# Reshaping a minibinder against a DUF4351 protein

Our target is a DUF4351 domain-containing protein from the Terrabacteria group.

Target sequence: MLRDGAQPQVVIRALDMLRQDEKLSDLEPLLAFFASFVLDIPVVQQIMRWDMNVLRESPWYQEILEQGLVEGMEKGMLKGMQQGMLKGMQQGMQQGALRQLLRLVRVRFQIAPPSIQIRLQQLNADQLEQLVDVALAAESLDEFMLQVPASPDNGKH

Starting binder: SKKMIEFIIFILNVLLELAKILRAIYQIEYNRLVKEKEESDDDDDEELKEEINETNIKLGEARFSVIIITKFIKLLKKKM

Predicted structure:
């Protein structure tokens, strides 16, 4: 039962427990965010019908995770055709990172003004990744914004 | 409560494994679509281009979600 920790009824119970805890209630929106992103996907729902402890230890599961990573790296690095593919992957990584960081900010601070999206759009995926630690630790949107790199090409004053 | 944080970390670890599977699935699909485009003589297949773009963005979201969940678990463990 606890081995199936991502089952909807288990997640709902955990969210209720977080809501009732005075010190941990701020974690409820974060858990809900992670659960909704992962669990609403049909292929994930299909996988959840399996026993996750048995699945994680199976050679089949380990091979699938390794195969997906290895195929992406080999095809991107070994074939000259892959310069466009690698650049396309980097652009998708940046767009995906931006979407998820903006959702995290909205979950944490309930506010995501358009100016934040504009500033974050100028950052690459590595810079956006560094801001995750800030987004998780900051106590306010203003505190988070202090750590966002300034826009390049600002005029000198 | 330490017991509640441990329970949340357990749930997050399961979600993390599912996100890693999702990342692998989208990576495999992205590679398949790009190979299909390379084997096609039709440079104007806009439906294929759009499918590649959509899959690429979903792959980026899955990769970043793995990063976020991993960092969140680490933060929670420091609070224990």
């Amino acid at each position: 039962m606890l081995r199936d920790g991502a089952q909807p009824q288990v997640v709902i119970r955990a969210l209720d427990m977080l809501r009732q805890d005075e010190k941990l209630s701020d974690l409820e929106p974060l858990l809900a965010f992670f659960a909704s992103f992962v669990l609403d996907i049909p292929v994930v729902q299909q996988i959840m019908r399996w026993d996750m402890n048995v699945l994680r230890e199976s050679p089949w599961y380990q091979e699938i995770l390794e195969q997906g990573l290895v195929e992406g790296m080999e095809k991107g690095m070994l074939k000259g055709m892959q310069q466009g593919m690698l650049k396309g992957m980097q652009q998708g990584m940046q767009q995906g990172a931006l979407r998820q960081l903006l959702r995290l900010v909205r979950v944490r601070f309930q506010i995501a003004p358009p100016s934040i999206q504009i500033r974050l759009q100028q950052l690459n995926a590595d810079q956006l990744e560094q801001l995750v630690d800030v987004a998780l630790a900051a106590e306010s949107l203003d505190e988070f914004m202090l750590q966002v790199p300034a826009s390049p090409d600002n005029g000198k004053h | 409560s330490k017991k509640m944080i441990e329970f949340i970390i357990f749930i997050l670890n399961v979600l993390l494994e599912l996100a890693k599977i999702l990342r692998a699935i989208y990576q495999i699909e992205y590679n398949r679509l790009v190979k299909e485009k390379e084997e096609s003589d039709d440079d104007d297949d806009e439906e294929l281009k759009e499918e590649i773009n959509e899959t690429n963005i979903k792959l980026g979201e899955a990769r970043f979600s793995v990063i976020i969940i991993t960092k969140f678990i680490k933060l929670l463990k420091k609070k224990m």

All the structures and effects on binding described here are computed predictions, and none is a laboratory measurement.

## The first helix and its neighbours

We begin with N31F. In the binder's first helix, Asn31 only grazes the target's Glu71 and Gly72. The variant scores above the starting design and becomes the parent sequence, the one we build on and compare with. Phe31 settles among target Met77, Met81, Met85 and Met89, whose flexible, nonpolar side chains probably suit an aromatic ring better than a small amide.

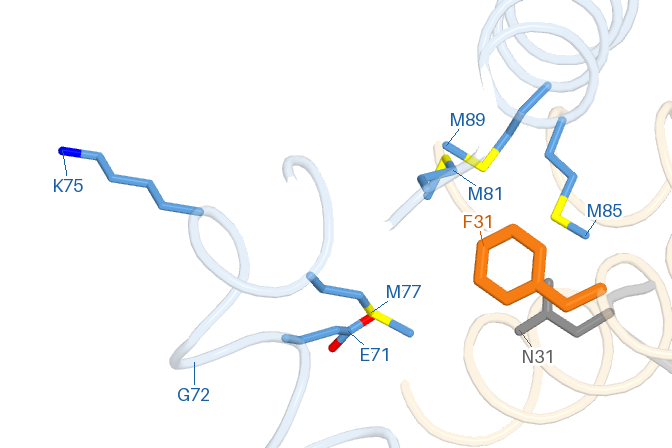
N31F near target Met77, Met81, Met85 and Met89, with the old side chain gray, the new one orange and target residues blue. Dashes in these pictures mark polar contacts in a single prediction; a bond that most other predictions lack is treated as absent in the text.

Next comes L15E, at a leucine that touches the target's Phe34, Ala35, Val38 and Leu39. It scores level with the parent sequence, and, as with any tie, we keep the parent. Glu15 retains only target Phe34 and Ala35. You might expect a penalty for a charge in such oily surroundings, and the contacts don't explain its absence.

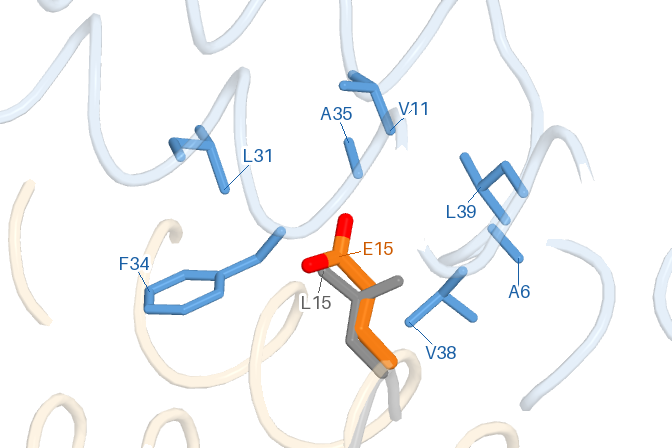
L15E beside target Phe34, Ala35, Val38 and Leu39.

The third trial pairs V14N with I68M. Binder Val14 rests on target Ala6, while Ile68, in the second helix, meets target Phe34, Leu104 and Val132. The calculation strongly favors the pair, and both are carried forward. Asn14 adds target Gly5, and Met68 adds target Phe33 and Gln100. Methionine's longer, unbranched chain may fill this space better, though this trial alone cannot divide the credit.

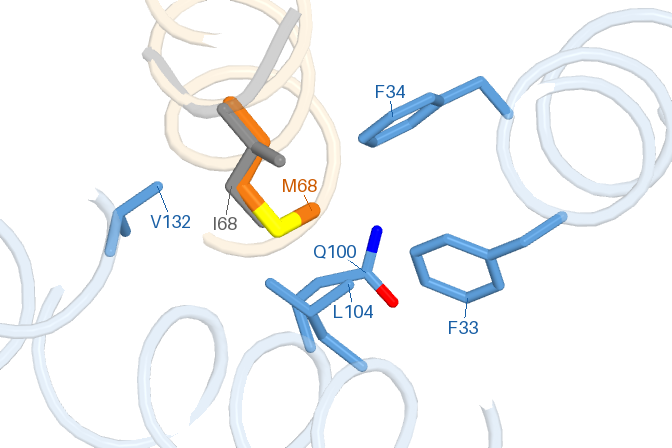
I68M among target Phe33, Phe34, Gln100, Leu104 and Val132.

Now I11V trims a binder side chain lying against target Gly5 and Val10. The calculation has no real preference, so isoleucine stays. The valine loses target Val10, while binder Phe7 and Ile8 pick up target Arg13 and Ala14, perhaps making up the difference.

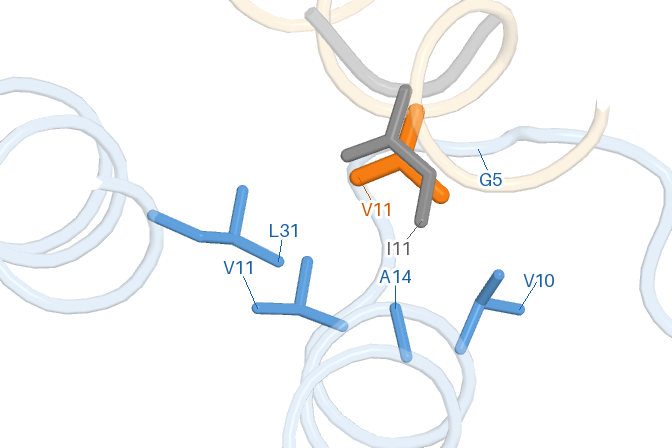
I11V near target Gly5, Val10 and Ala14.

With N14V, we restore the original valine where binder Asn14 touches target Gly5 and Ala6. This scores below the parent sequence, and we keep asparagine. Both the valine and binder Ile11 lose touch with target Gly5. So Asn14 contributes in its own right, possibly because an amide suits the exposed backbone around a glycine, although no hydrogen bond is evident.

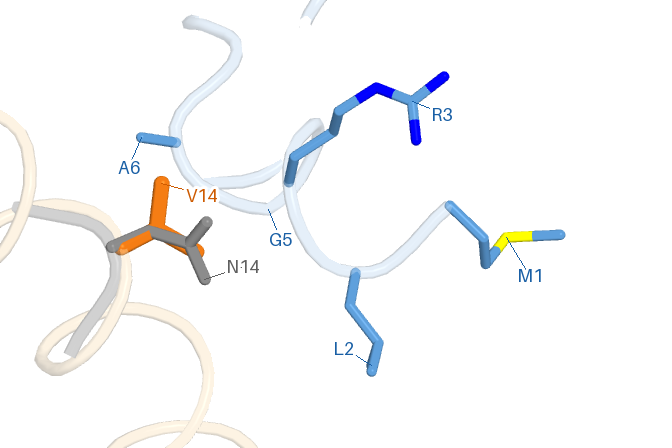
N14V beside the target's N-terminal stretch, including Gly5 and Ala6.

## The middle of the second helix and the methionine patch

Consider F10V together with F64W. Binder Phe10 lies over target Gly5, and binder Phe64 sits in a pocket formed by target Ala97, Gln100, Leu101, Leu128, Glu129 and Val132. The combination is expected to hurt badly and is dropped. The new valine makes no lasting contact, and Trp64, despite its size, no longer reaches target Leu101. The larger ring may fit poorly, but losing the ring at position 10 could matter too.

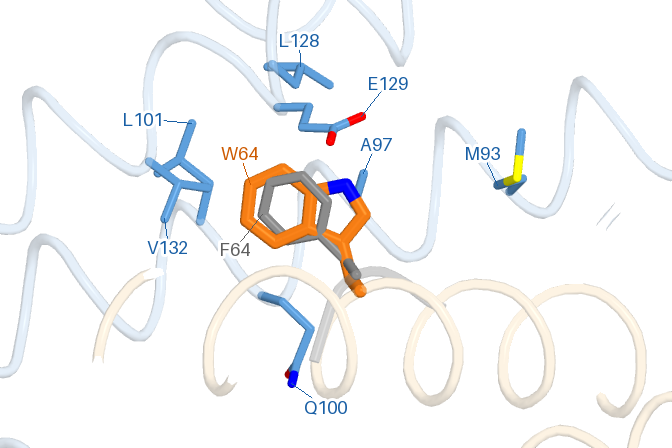
F64W among target Ala97, Gln100, Leu101, Leu128 and Val132.

Next door, R63N replaces a binder arginine that leans on target Met93. The result is a tie, and arginine remains. Asn63 still touches that methionine, suggesting that a positive charge is not essential here.

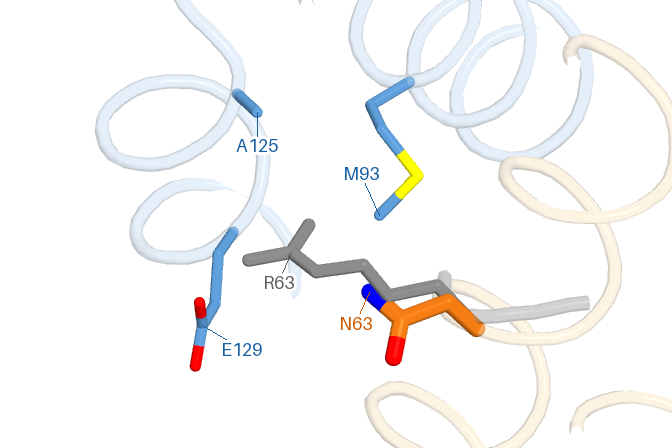
R63N near target Met93, Ala125 and Glu129.

What about E61M with R63D? Binder Glu61 touches target Phe37, Gly96 and Gln100 and forms salt bridges with target Arg99 and Arg103, while binder Arg63 again starts against target Met93. This variant scores far below the parent sequence and is set aside. It cannot be placed reliably on the target, so we have no new contacts to read. Methionine cannot form those salt bridges, and Asp63 might repel the target's nearby Glu129; either could contribute.

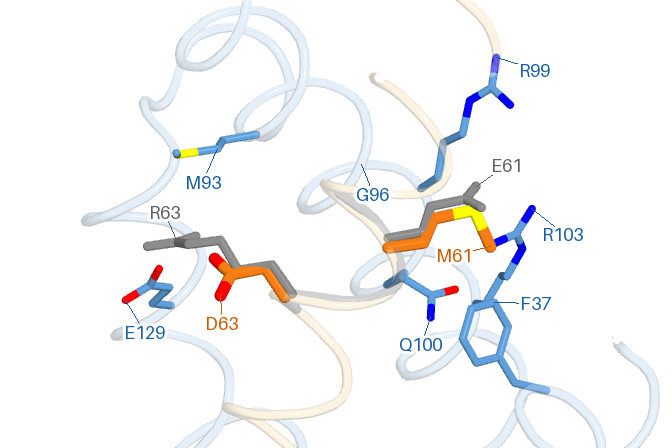
E61M and R63D laid onto the earlier design's pose, near target Met93, Arg99, Arg103 and Glu129.

The next trial combines M4T, L59Y and I67V. Binder Met4 touches target Met17, Leu18, Asp21 and Leu24, binder Leu59 has no consistent partner, and binder Ile67 meets target Glu129. The calculation favors this set, and all three changes enter the parent sequence. Thr4 keeps only target Met17 and Leu24, Val67 keeps target Glu129, and Tyr59 reaches target Met89 and Met93. Another ring among methionines is an appealing explanation, but the tyrosine is not tested alone.

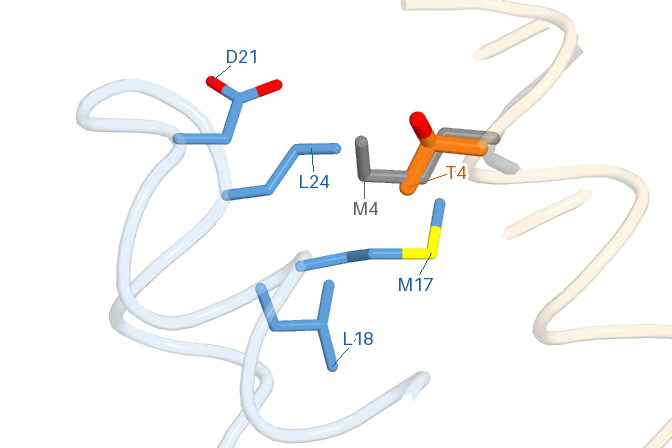
M4T beside target Met17, Leu18, Asp21 and Leu24.

Now take L22Y, E61R and R63D. Binder Leu22 contacts target Ile41 and Val44. In the current parent, binder Glu61 forms a salt bridge with target Arg103, and binder Arg63 forms one with target Glu129. The trio is strongly disfavored by the calculation, and we discard it. No trustworthy arrangement of the complex emerges. Both charge reversals would bring like charges together, a plausible cause, though the bulkier Tyr22 may also interfere.

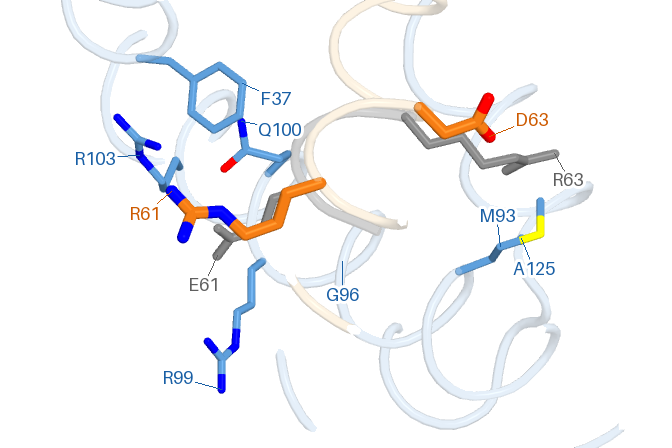
E61R and R63D near target Met93, Arg99, Gln100 and Arg103.

We return to two binder phenylalanines with F10Y and F64M, the first over target Gly5 and the second in the pocket containing target Leu101. The variant scores about even with the parent sequence and is not adopted. Tyr10 hydrogen-bonds to the backbone of target Gly5. Met64 keeps every pocket partner but Leu101, which binder Met68 now touches. A flexible nonpolar chain may be an adequate substitute, or a gain at one site may mask a loss at the other.

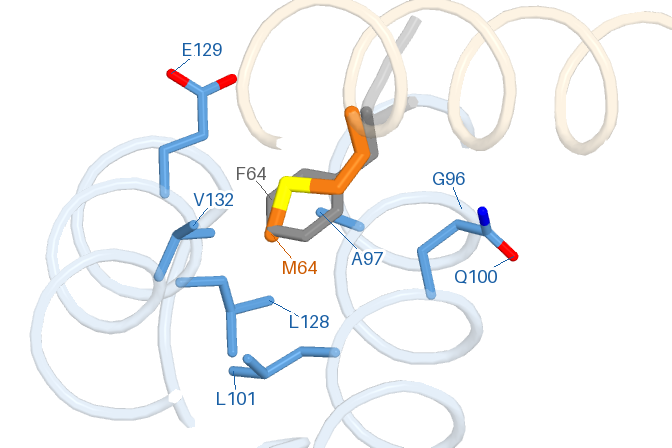
F64M among target Ala97, Gln100, Leu101, Leu128 and Val132.

## The helix ends and flanking surfaces

Near the binder's N-terminus, F7L, I8V and I11V shrink three side chains. Phe7 touches target Val10, Ala14 and Met17; Ile8 touches target Ala14 and Leu18; and Ile11 touches target Val10 and Val11. Together they are expected neither to help nor to hurt, so the parent stands. Leu7 now meets target Arg13 and Ala14, Val8 meets target Leu18 and Leu31, and the binder's Val11 meets target Gly5 and Val10. This surface seems to accept several nonpolar shapes.

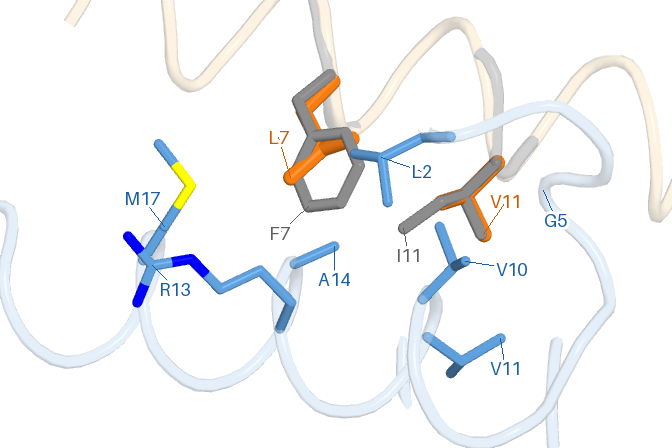
I11V and F7L near target Gly5, Val10, Arg13, Ala14 and Met17.

K3E reverses the charge of binder Lys3, which has no stable contact with the target. The calculation is indifferent, and lysine stays. Glu3 finds no partner either, which is probably why its charge matters so little.

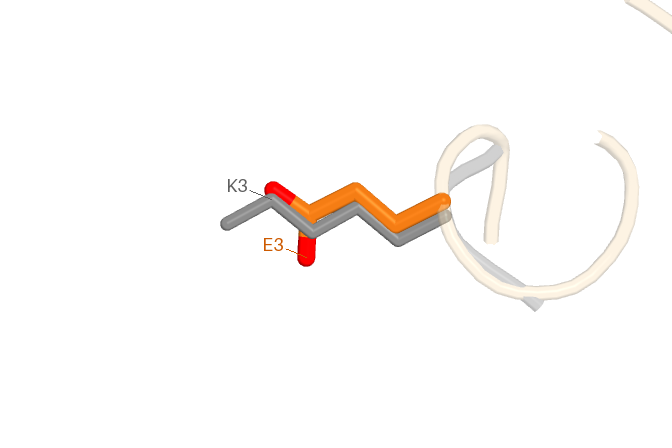
K3E on the binder, with no target residue close enough to draw.

In N56S, we change a binder asparagine that hydrogen-bonds to the backbone of target Gly88 and rests against target Gly92. This scores on a par with the parent sequence, which we retain. Ser56 only brushes the target, but binder Tyr30 gains hydrogen bonds to the backbone of target Met85 and Met89, possibly offsetting the loss.

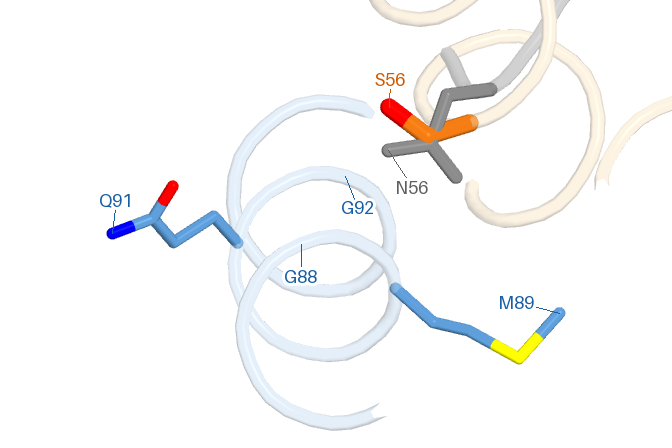
N56S beside target Gly88, Met89, Gln91 and Gly92.

Next are L18I, V34I and F64N. Binder Leu18 touches target Val38, Val44 and Met48, binder Val34 touches target Met85, and binder Phe64 fills its pocket. The variant scores far below the parent sequence and goes no further. Both isoleucines preserve their predecessors' partners, whereas Asn64 keeps only target Ala97 and Gln100. A small polar residue in a largely nonpolar pocket is the likeliest cause, though the changes are not separated.

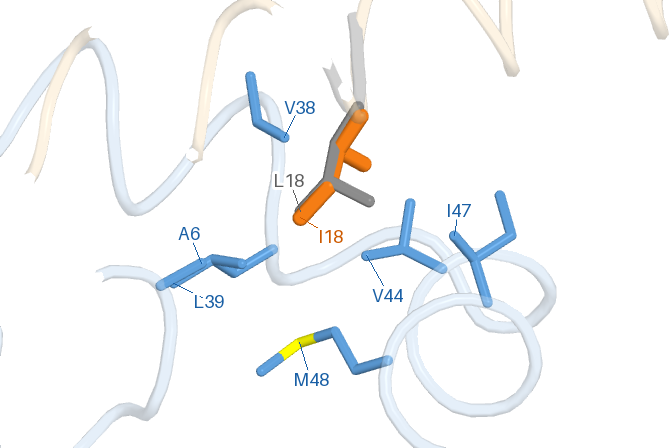
L18I near target Val38, Val44, Ile47 and Met48.

F7Y and F72I alter a ring on each binder helix. Phe7 lies against target Val10, Ala14 and Met17, and Phe72 spans target Leu27, Leu30, Phe34 and Leu136. The calculation heavily disfavors the pair, so both phenylalanines stay. Tyr7 has the same partners as before, but Ile72 loses target Leu27 and Leu30. That shorter reach may explain the result, although a cost from the added hydroxyl is also possible.

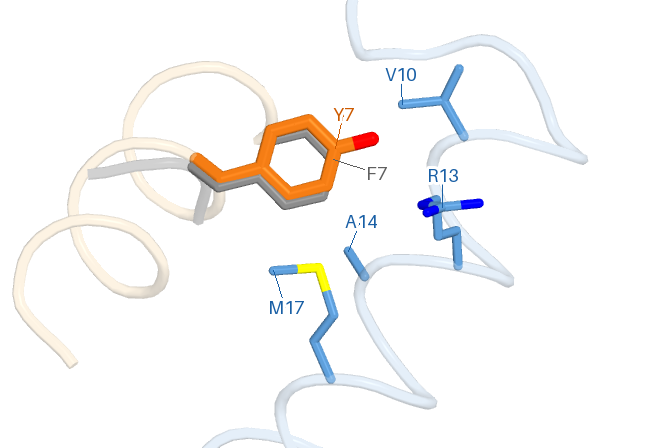
F7Y beside target Val10, Arg13, Ala14 and Met17.

Then we have Y30H with L75I, where binder Tyr30 touches target Met89 and binder Leu75 touches target Leu136. These changes are expected to hurt, and neither is kept. Ile75 holds its partner, and His30 adds target Met77 and Met81, but neighbouring binder Phe31 loses target Met81 and Met89. Histidine may disturb the fit of that ring, or the branched isoleucine may suit its helix less well.

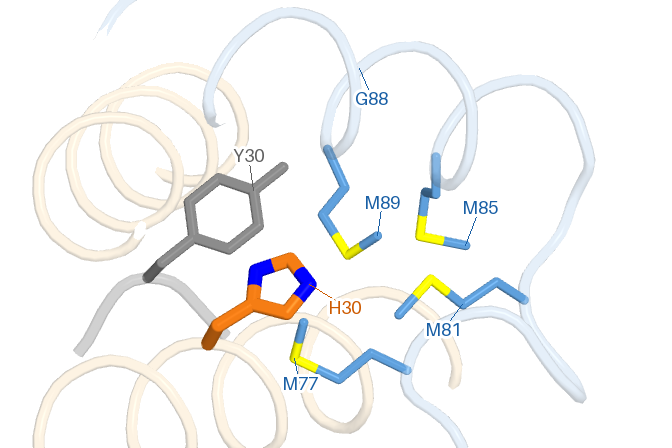
Y30H near target Met77, Met81, Met85 and Met89.

## The interface as a whole

The best design comes from the ninth trial and carries M4T, V14N, N31F, L59Y, I67V and I68M. It scores far above the start, and its interface is predicted with confidence.

Final binder: SKKTIEFIIFILNNLLELAKILRAIYQIEYFRLVKEKEESDDDDDEELKEEINETNIKYGEARFSVVMITKFIKLLKKKM

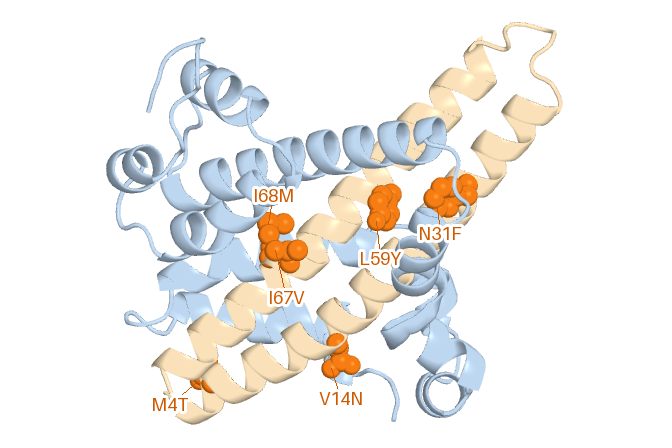
The final complex, with the target pale blue, the binder pale orange and side chains that differ from the start as orange spheres.

So what does this target want? The predictions favor substantial nonpolar side chains along the binder's second helix: Phe64 in the pocket by target Leu101, Met68 against target Phe33 and Phe34, and Phe72 reaching target Leu27 and Leu30. They also favor keeping binder Glu61 opposite the target's arginines. The evidence for each of these comes from combined changes.

The most direct evidence is on the first helix, where the predictions favor an aromatic Phe31 in the target's methionine patch and Asn14 over valine beside target Gly5. Binder Tyr59 may extend the aromatic pattern. There is more freedom at binder positions 3, 15 and 56, and smaller nonpolar residues are tolerated at 7, 8 and 11.

As for what to avoid, the strongly disfavored variants include those that put tryptophan or asparagine at binder position 64, shorten Phe72, or remove the negative charge at 61 while adding one at 63. Overall, the predictions favor side chains that fit the target's nonpolar pockets, with complementary charges beside them.